# Designing a minibinder against DicA

The target is the transcriptional repressor DicA from Providencia.

Target sequence: MNNLVNIFSNEQIGEQIKYKRRLMGLTGKALGDRMKLSQQQISRYERGTQNFTIRRLCEFSIHLNCQIDYLLISRLD

Starting binder: SEAAEKLEQGSIKMLRVILLEARKNKDDKTLEREHISEVHELVKIYLDGDADEIDAQMAKYKEKEKTAPPELKPFYRQLYDFYREIKAAKQ

Backbone model:
Amino acid sequence: MNNLVNIFSNEQIGEQIKYKRRLMGLTGKALGDRMKLSQQQISRYERGTQNFTIRRLCEFSIHLNCQIDYLLISRLD
Amino acid sequence: SEAAEKLEQGSIKMLRVILLEARKNKDDKTLEREHISEVHELVKIYLDGDADEIDAQMAKYKEKEKTAPPELKPFYRQLYDFYREIKAAKQ
């Protein structure tokens, strides 16, 4: 696939979610409990193997106490 | 549907494009804040926007493209085109 897919990939969004979750001291299970998602579902999002929706990203931002823009752009972009 | 999924992923991609533009302009705080506002507007319009709101965004970005410096014209055209895509999908 092309480099544009990698730049805007689910992997970069997922990494940002994981980074913020760890800054807050939350386990994947703890975040999942808050969001009513399994630990496995959280792991799939954080690894980028599950597509996001805009509504799901808004939910992550709420439970991670950040704005959606924090999650959408990686530290390395 | 496949079309709905394509629009969803396209919307997320567009939001990231706007944020990368904001990052390019981090030393111009007025422009950076405008781009952050564009992200939040797109999220709101995508989730809950009606035809009049979408038309207003299209008109706004058509005008911004006309008056923008050459390096920003493609960015505003891309926003215009994406709101047009949202409008088509909601009809």

All structures and outcomes here come from model predictions, and none has been measured in an experiment.

1. Q: What do E5F, E8I and L20K do to the starting binder, our first template?
A: They are predicted to be very harmful, leaving no reliable binding pose. In the template, binder Glu5 hydrogen-bonds to target Asn51, Glu8 bonds to the backbone of target Ile54, and Leu20 rests against target Ile73. Phenylalanine and isoleucine side chains cannot form such bonds, and lysine brings charge to a hydrophobic contact, so any of them could be responsible.

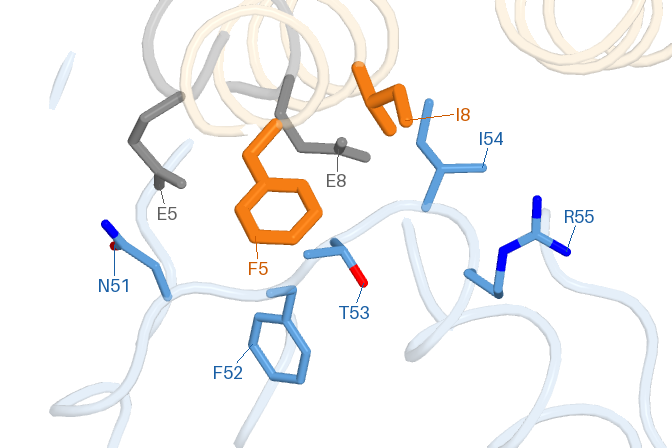
E8I and E5F overlaid on the template pose near target Asn51, Thr53 and Ile54, with old side chains gray, new ones orange and target residues blue. Each close-up shows one of several predicted models, with close polar atoms joined by dashes; a bond that most other predictions lack is treated as absent in the text.

2. Q: How does the binder respond to E8Y, I12G and R16M?
A: This candidate is computed to be strongly unfavorable and cannot be placed with confidence. Binder Ile12, on the first helix, nestles among target Phe52, Thr53, Ile54 and Leu57. Glycine removes that side chain and tends to weaken helices, making it a plausible cause. However, the polar interactions of binder Glu8 and Arg16 are also at stake.

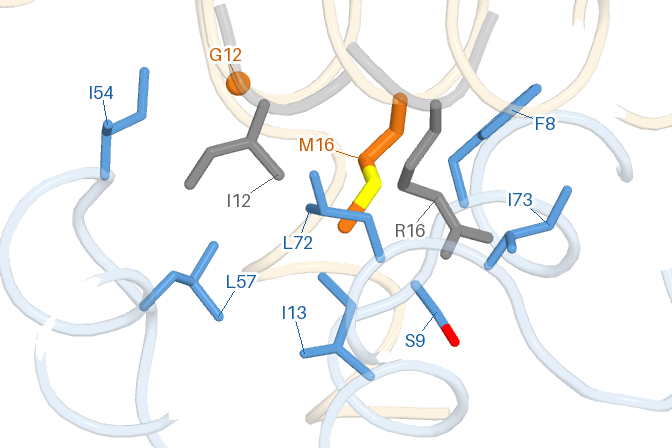
R16M and I12G overlaid on the template pose, with target Phe8, Ile54, Leu57 and Leu72.

3. Q: What happens with K13S, L19N and R23Q?
A: The trio is predicted to be harmless but no improvement, so the template stays. Binder Leu19 lies against target Asp69, Leu72 and Ile73, whereas Asn19 hydrogen-bonds to the backbone of Asp69 and Leu72. Binder Gln23 keeps arginine's contacts with target Ile73 and Ser74 but loses Asp77. Binder Ser13 only grazes target Asn6, and Leu20 leaves target Ile73. The new backbone bonds may offset the lost contacts.

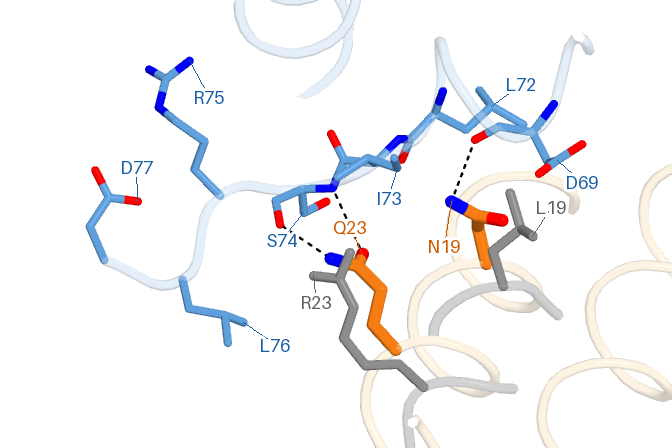
R23Q and L19N beside target Asp69, Leu72, Ile73 and Ser74.

4. Q: What is the effect of L15F, V17I, L20F and L47E?
A: Together they are computed to be highly unfavorable, with no dependable pose. Binder Leu15 and Leu47, from the first and second helices, both touch target Ile54. Phenylalanine may crowd that spot, or Leu20's place on target Ile73, while glutamate puts charge beside a hydrophobic surface, even with target Arg55 nearby. Binder Val17 has no steady target contact to lose.

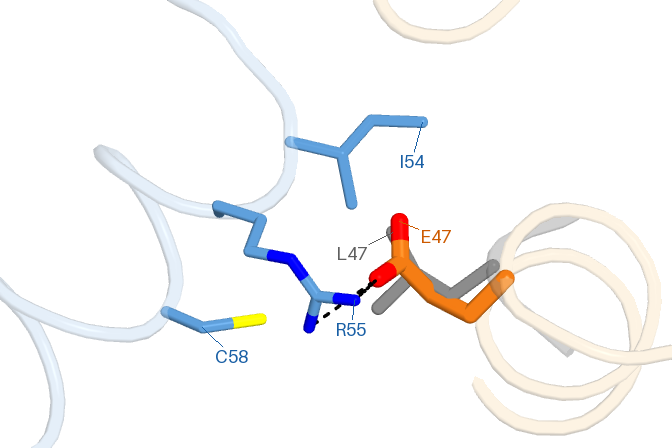
L47E near target Ile54, Arg55 and Cys58.

5. Q: Where do E8N, R16M and V43I lead?
A: The combination is predicted to be helpful and becomes the template. Binder Asn8 keeps glutamate's bond to the backbone of target Ile54 and adds one to that of Phe52. Binder Met16 gives up arginine's hydrogen bonds and its salt bridge with target Asp77, settling against target Ile13, Leu72 and Ile73. Binder Ile43 stays on target Ile54 and trades Ile68 for Cys58.

Elsewhere, binder Arg23 shifts a backbone bond from target Ser74 to Ile73, and binder His40 loses its bond to target Asp69. Better hydrophobic coverage may outweigh the lost polar contacts, though no substitution is isolated. The result also suggests that R16M alone does not explain candidate 2.

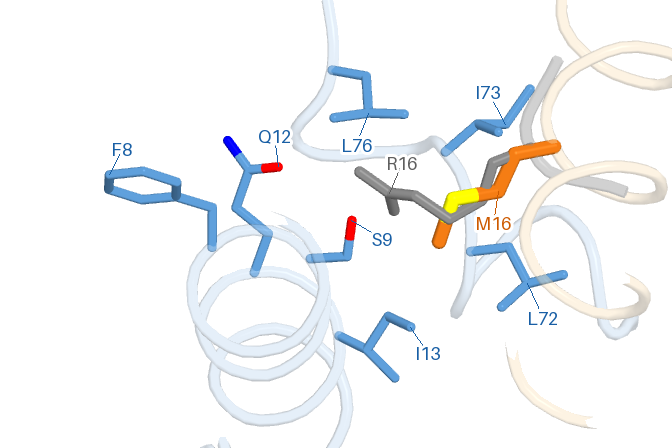
R16M with target Gln12, Ile13, Leu72 and Ile73.

6. Q: What follows from A4L, H35L and Y46F?
A: The prediction is essentially neutral, and the template is unchanged. Binder positions 4 and 35 make no steady target contact before or after. Binder Phe46 leans on target Ile54 just as tyrosine does, which suggests that the ring matters more than the hydroxyl. Binder Ile12 also registers contact with Ile54, without apparent benefit.

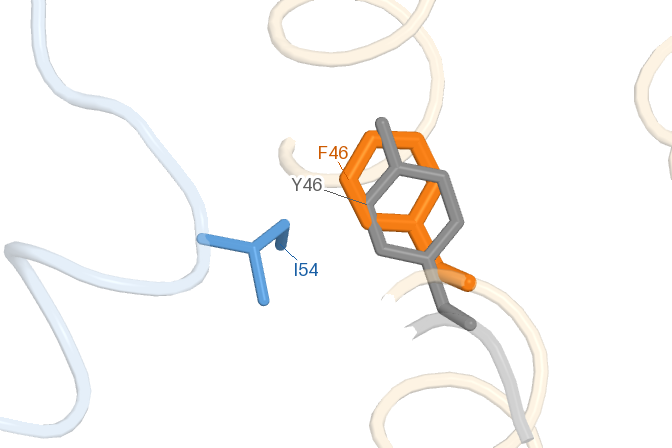
Y46F beside target Ile54.

7. Q: How do N8D, M16R, N25S and V39A fare?
A: They are computed to be very unfavorable, and the binder shifts on the target. Binder Asp8 still touches target Thr53 but loses asparagine's backbone bonds. Arg16 merely brushes target Ile7, Phe8, Leu72 and Ile73, replacing methionine's closer fit. Binder Glu5 and Arg23 lose their bonds to target Asn51 and Ile73, respectively, while positions 25 and 39 stay out of contact. The starting binder holds its pose with both an acid at 8 and Arg16, so charge alone is an incomplete explanation.

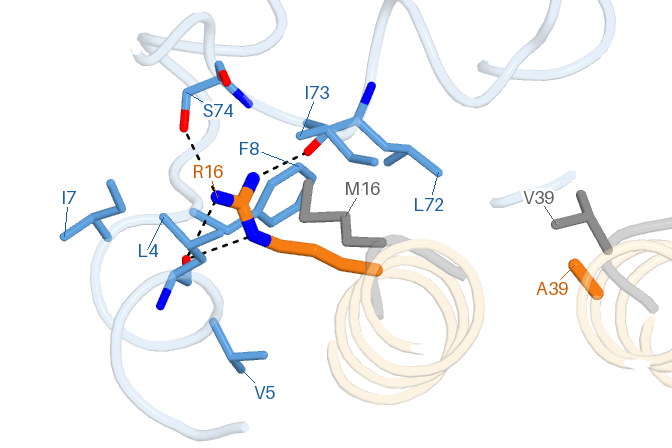
M16R and V39A with target Ile7, Phe8, Leu72 and Ile73.

8. Q: What comes of E21Q, Y46F and D55E?
A: These substitutions are predicted to be harmless, without earning a place in the template. Binder positions 21 and 55 have no lasting contact with the target in either form. Binder Phe46 again preserves tyrosine's contact with target Ile54, consistent with a dispensable hydroxyl.

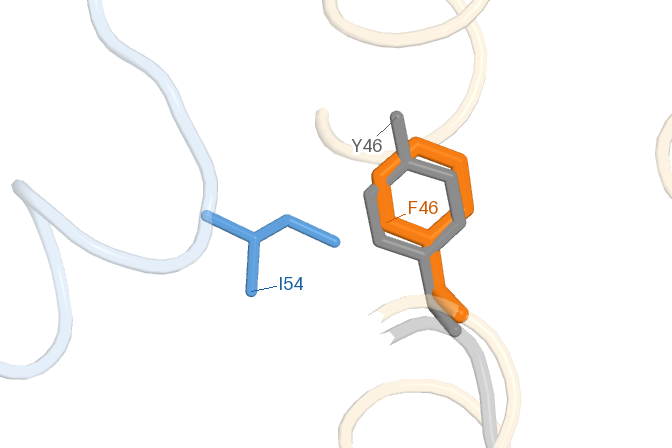
Y46F and target Ile54.

9. Q: What happens when S11A, M16V, K44R and Y46F are combined?
A: This candidate is computed to be favorable, and all four substitutions enter the template. Binder Ala11 keeps serine's contact with target Ile54, with a less polar side chain that suits a helix. Binder Val16 retains target Leu72 and exchanges Ile13 and Ile73 for Phe8. Binder Lys13 now also reaches target Phe8, and Ile12 gains contact with target Ile54.

Binder Arg44 makes no steady target contact, and Phe46, still on target Ile54, appears in two neutral candidates. That points toward positions 11 and 16 as the source of the gain, without separating them.

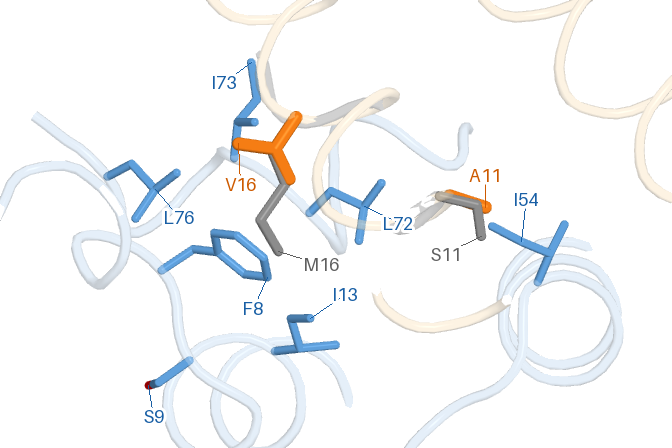
M16V and S11A with target Phe8, Ile54 and Leu72.

10. Q: How does the new template take Q9I, K13L, V39F and I43M?
A: The set is predicted to be severely harmful, and no trustworthy pose emerges. Binder Gln9 touches target Asn51 and bonds to the backbone of Phe52, which an isoleucine side chain cannot do. Binder Val39 only skims target Ile68, so phenylalanine might crowd it and the neighboring Ile43. The contacts of binder Lys13 with target Phe8, and Ile43 with target Ile54 and Ile68, may also suffer.

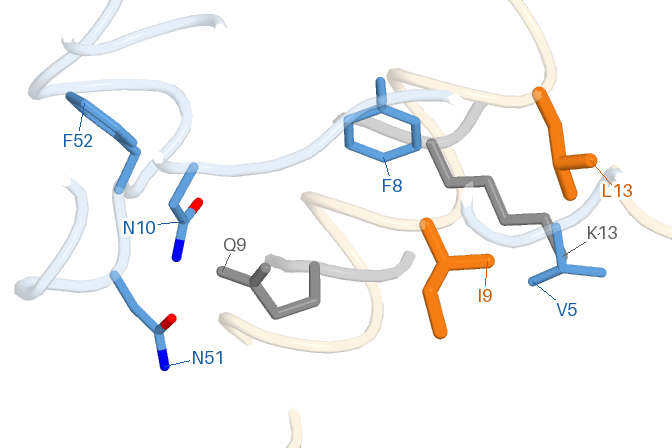
Q9I and K13L overlaid on the template pose near target Phe8, Asn51 and Phe52.

11. Q: What do N8A, R23I and H40T change?
A: The outcome is computed to be strongly unfavorable, with the binder's position left uncertain. In the template, binder Asn8 bonds to the backbone of target Ile54, and Arg23 to that of Ile73 and Leu76. Alanine and isoleucine remove these polar anchors at opposite ends of the first helix's binding face. That seems a likelier cause than replacing binder His40, which now has no steady target contact.

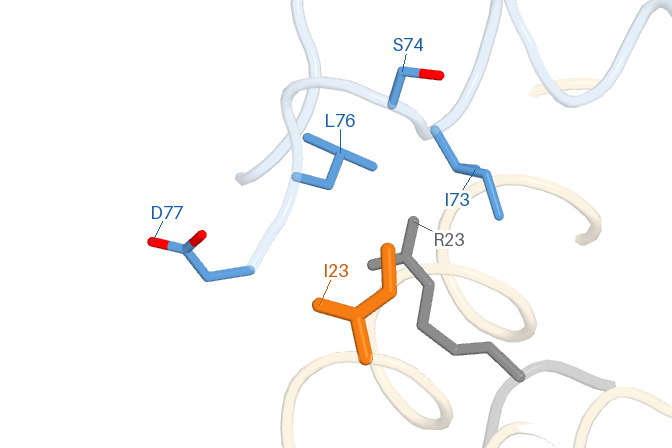
R23I overlaid on the template pose near target Ile73, Ser74, Leu76 and Asp77.

12. Q: What is the result of K13G, L19E and L20M?
A: A very harmful effect is predicted, and the model finds no convincing arrangement. Binder Glu19 would put negative charge where leucine meets target Asp69, Leu72 and Ile73, risking repulsion and the cost of shedding water. Glycine also removes the side chain with which binder Lys13 touches target Phe8. Methionine is a milder replacement for binder Leu20, on target Ile73 and Leu76, but its effect is not isolated.

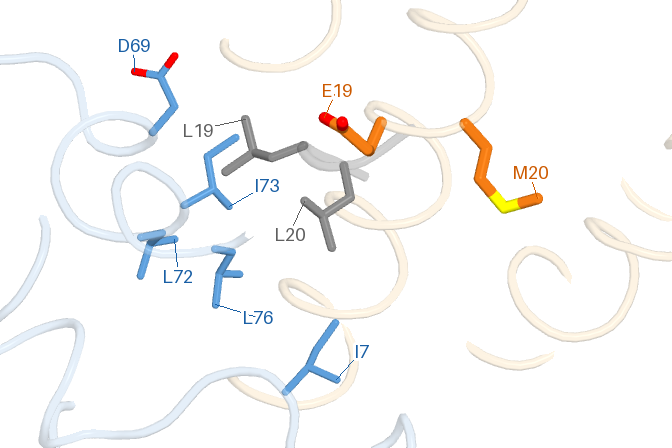
L19E and L20M overlaid on the template pose near target Asp69, Leu72, Ile73 and Leu76.

13. Q: Where do E5R, L15F and I43K leave the binder?
A: They are computed to be markedly unfavorable, yielding no credible pose. Binder Lys43 brings charge to isoleucine's hydrophobic site on target Ile54 and Ile68. Phenylalanine may be too bulky where binder Leu15 meets target Ile54 and Leu72, a suspicion shared with candidate 4. Arginine could also disrupt the bond from binder Glu5 to target Asn51.

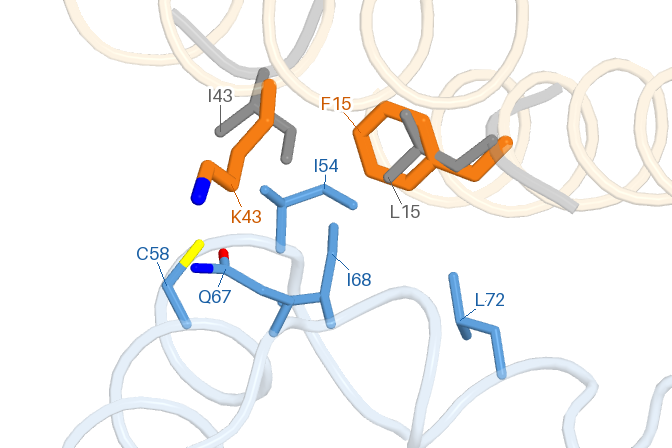
L15F and I43K with target Ile54, Cys58, Ile68 and Leu72.

14. Q: What about I12L, L19D and L20K?
A: This group is predicted to be highly harmful, with no well-defined complex. Binder Ile12 fits among target Phe8, Phe52, Ile54 and Leu57, where even leucine's different branching could matter. The more obvious concern is charge: binder Asp19 would face target Asp69, and Lys20 would replace a hydrophobic contact with target Ile73 and Leu76. Candidates 12 and 1 make similar changes and also lose their poses.

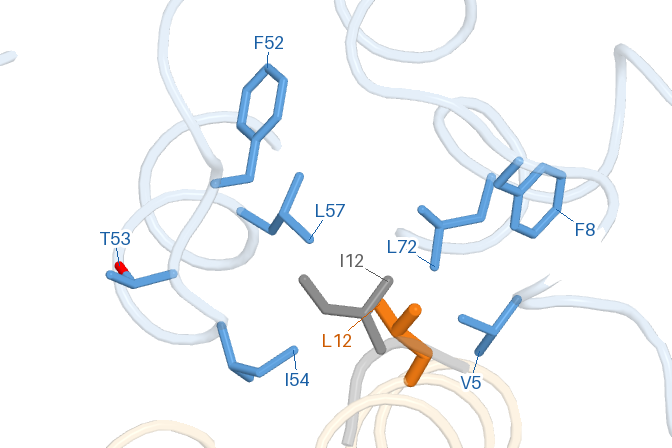
I12L with target Phe8, Phe52, Ile54 and Leu57.

15. Q: What is the outcome of V16I, A51P and D52A?
A: They are predicted to be harmless, bringing no clear gain, and are not carried forward. Binder Ile16 keeps valine's contacts with target Phe8 and Leu72 and extends to Ile73, so the site appears to accept either branched side chain. Binder positions 51 and 52, on the third helix, make no steady target contact either way.

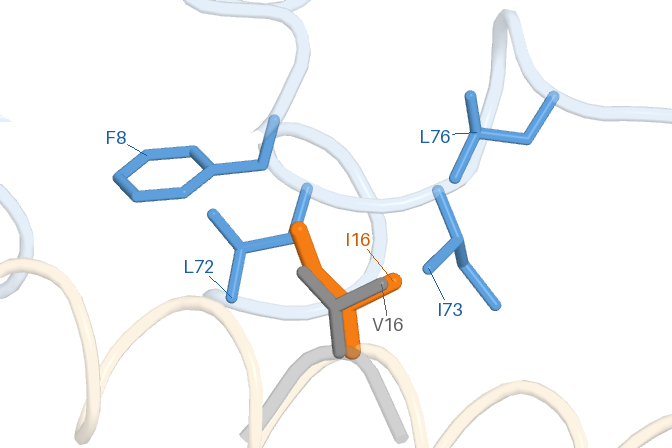
V16I with target Phe8, Leu72 and Ile73.

16. Q: How do N8I, L19N and R23F work out?
A: The candidate is computed to be strongly unfavorable and has no reliable pose. As in candidate 11, nonpolar side chains replace binder Asn8 and Arg23, which bond to the target backbone at Ile54, Ile73 and Leu76. Binder Asn19 is tolerated in candidate 3, though on a different template, so losing those anchors is the more likely explanation.

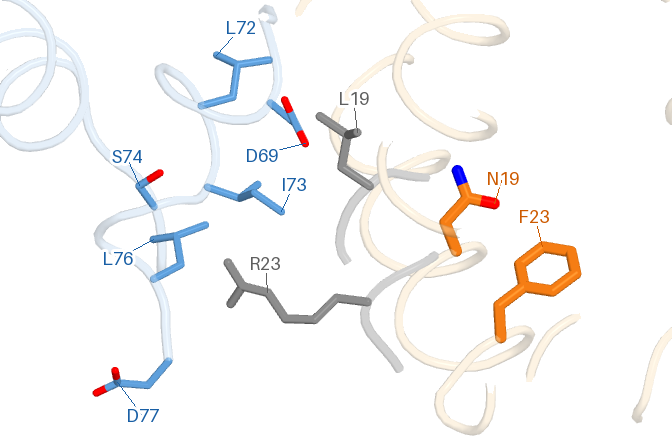
R23F and L19N overlaid on the template pose near target Asp69, Leu72, Ile73 and Leu76.

The best design overall is candidate 9, which differs from the start by E8N, S11A, R16V, V43I, K44R and Y46F. It is predicted to be far better than the starting binder, with a confidently modelled interface.

Final binder: SEAAEKLNQGAIKMLVVILLEARKNKDDKTLEREHISEVHELIRIFLDGDADEIDAQMAKYKEKEKTAPPELKPFYRQLYDFYREIKAAKQ

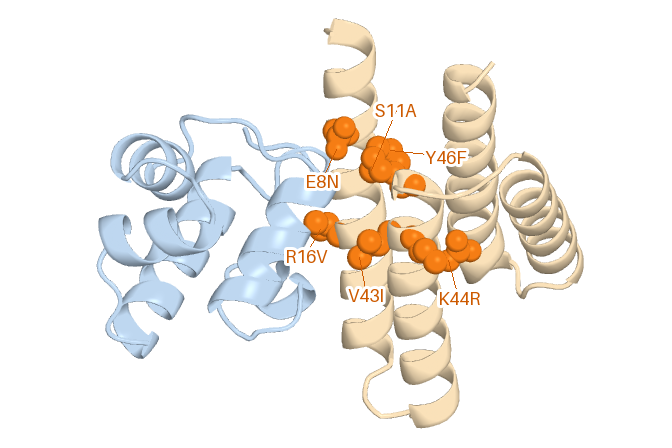
The whole final complex, with the target pale blue, the binder pale orange and side chains that differ from the start as orange spheres.

What does DicA want from a binder? The predictions favor a hydrophobic face with polar anchors at both ends. On the first helix, binder Ala11, Ile12 and Leu15 gather around target Ile54, with Ile12 also reaching Phe8, Phe52 and Leu57. Valine or isoleucine at binder position 16 covers target Phe8 and Leu72, and binder Leu19 and Leu20 continue along Ile73. From the second helix, binder Ile43, an aromatic ring at 46 and Leu47 close around target Ile54.

At one end, the predictions favor binder Glu5, Asn8 and Gln9 for hydrogen bonds to target Asn51 and the backbone of Phe52 and Ile54. At the other, binder Arg23 bonds to the backbone of target Ile73 and Leu76. Glutamine at 23 with asparagine at 19 is tolerated in the starting design.

The predictions disfavor nonpolar replacements for these anchors, acids at binder position 19, lysine at 20 or 43, glutamate at 47, phenylalanine at 15 and glycine at 12 or 13. Each appears only alongside other substitutions, so these warnings are inferences from combinations.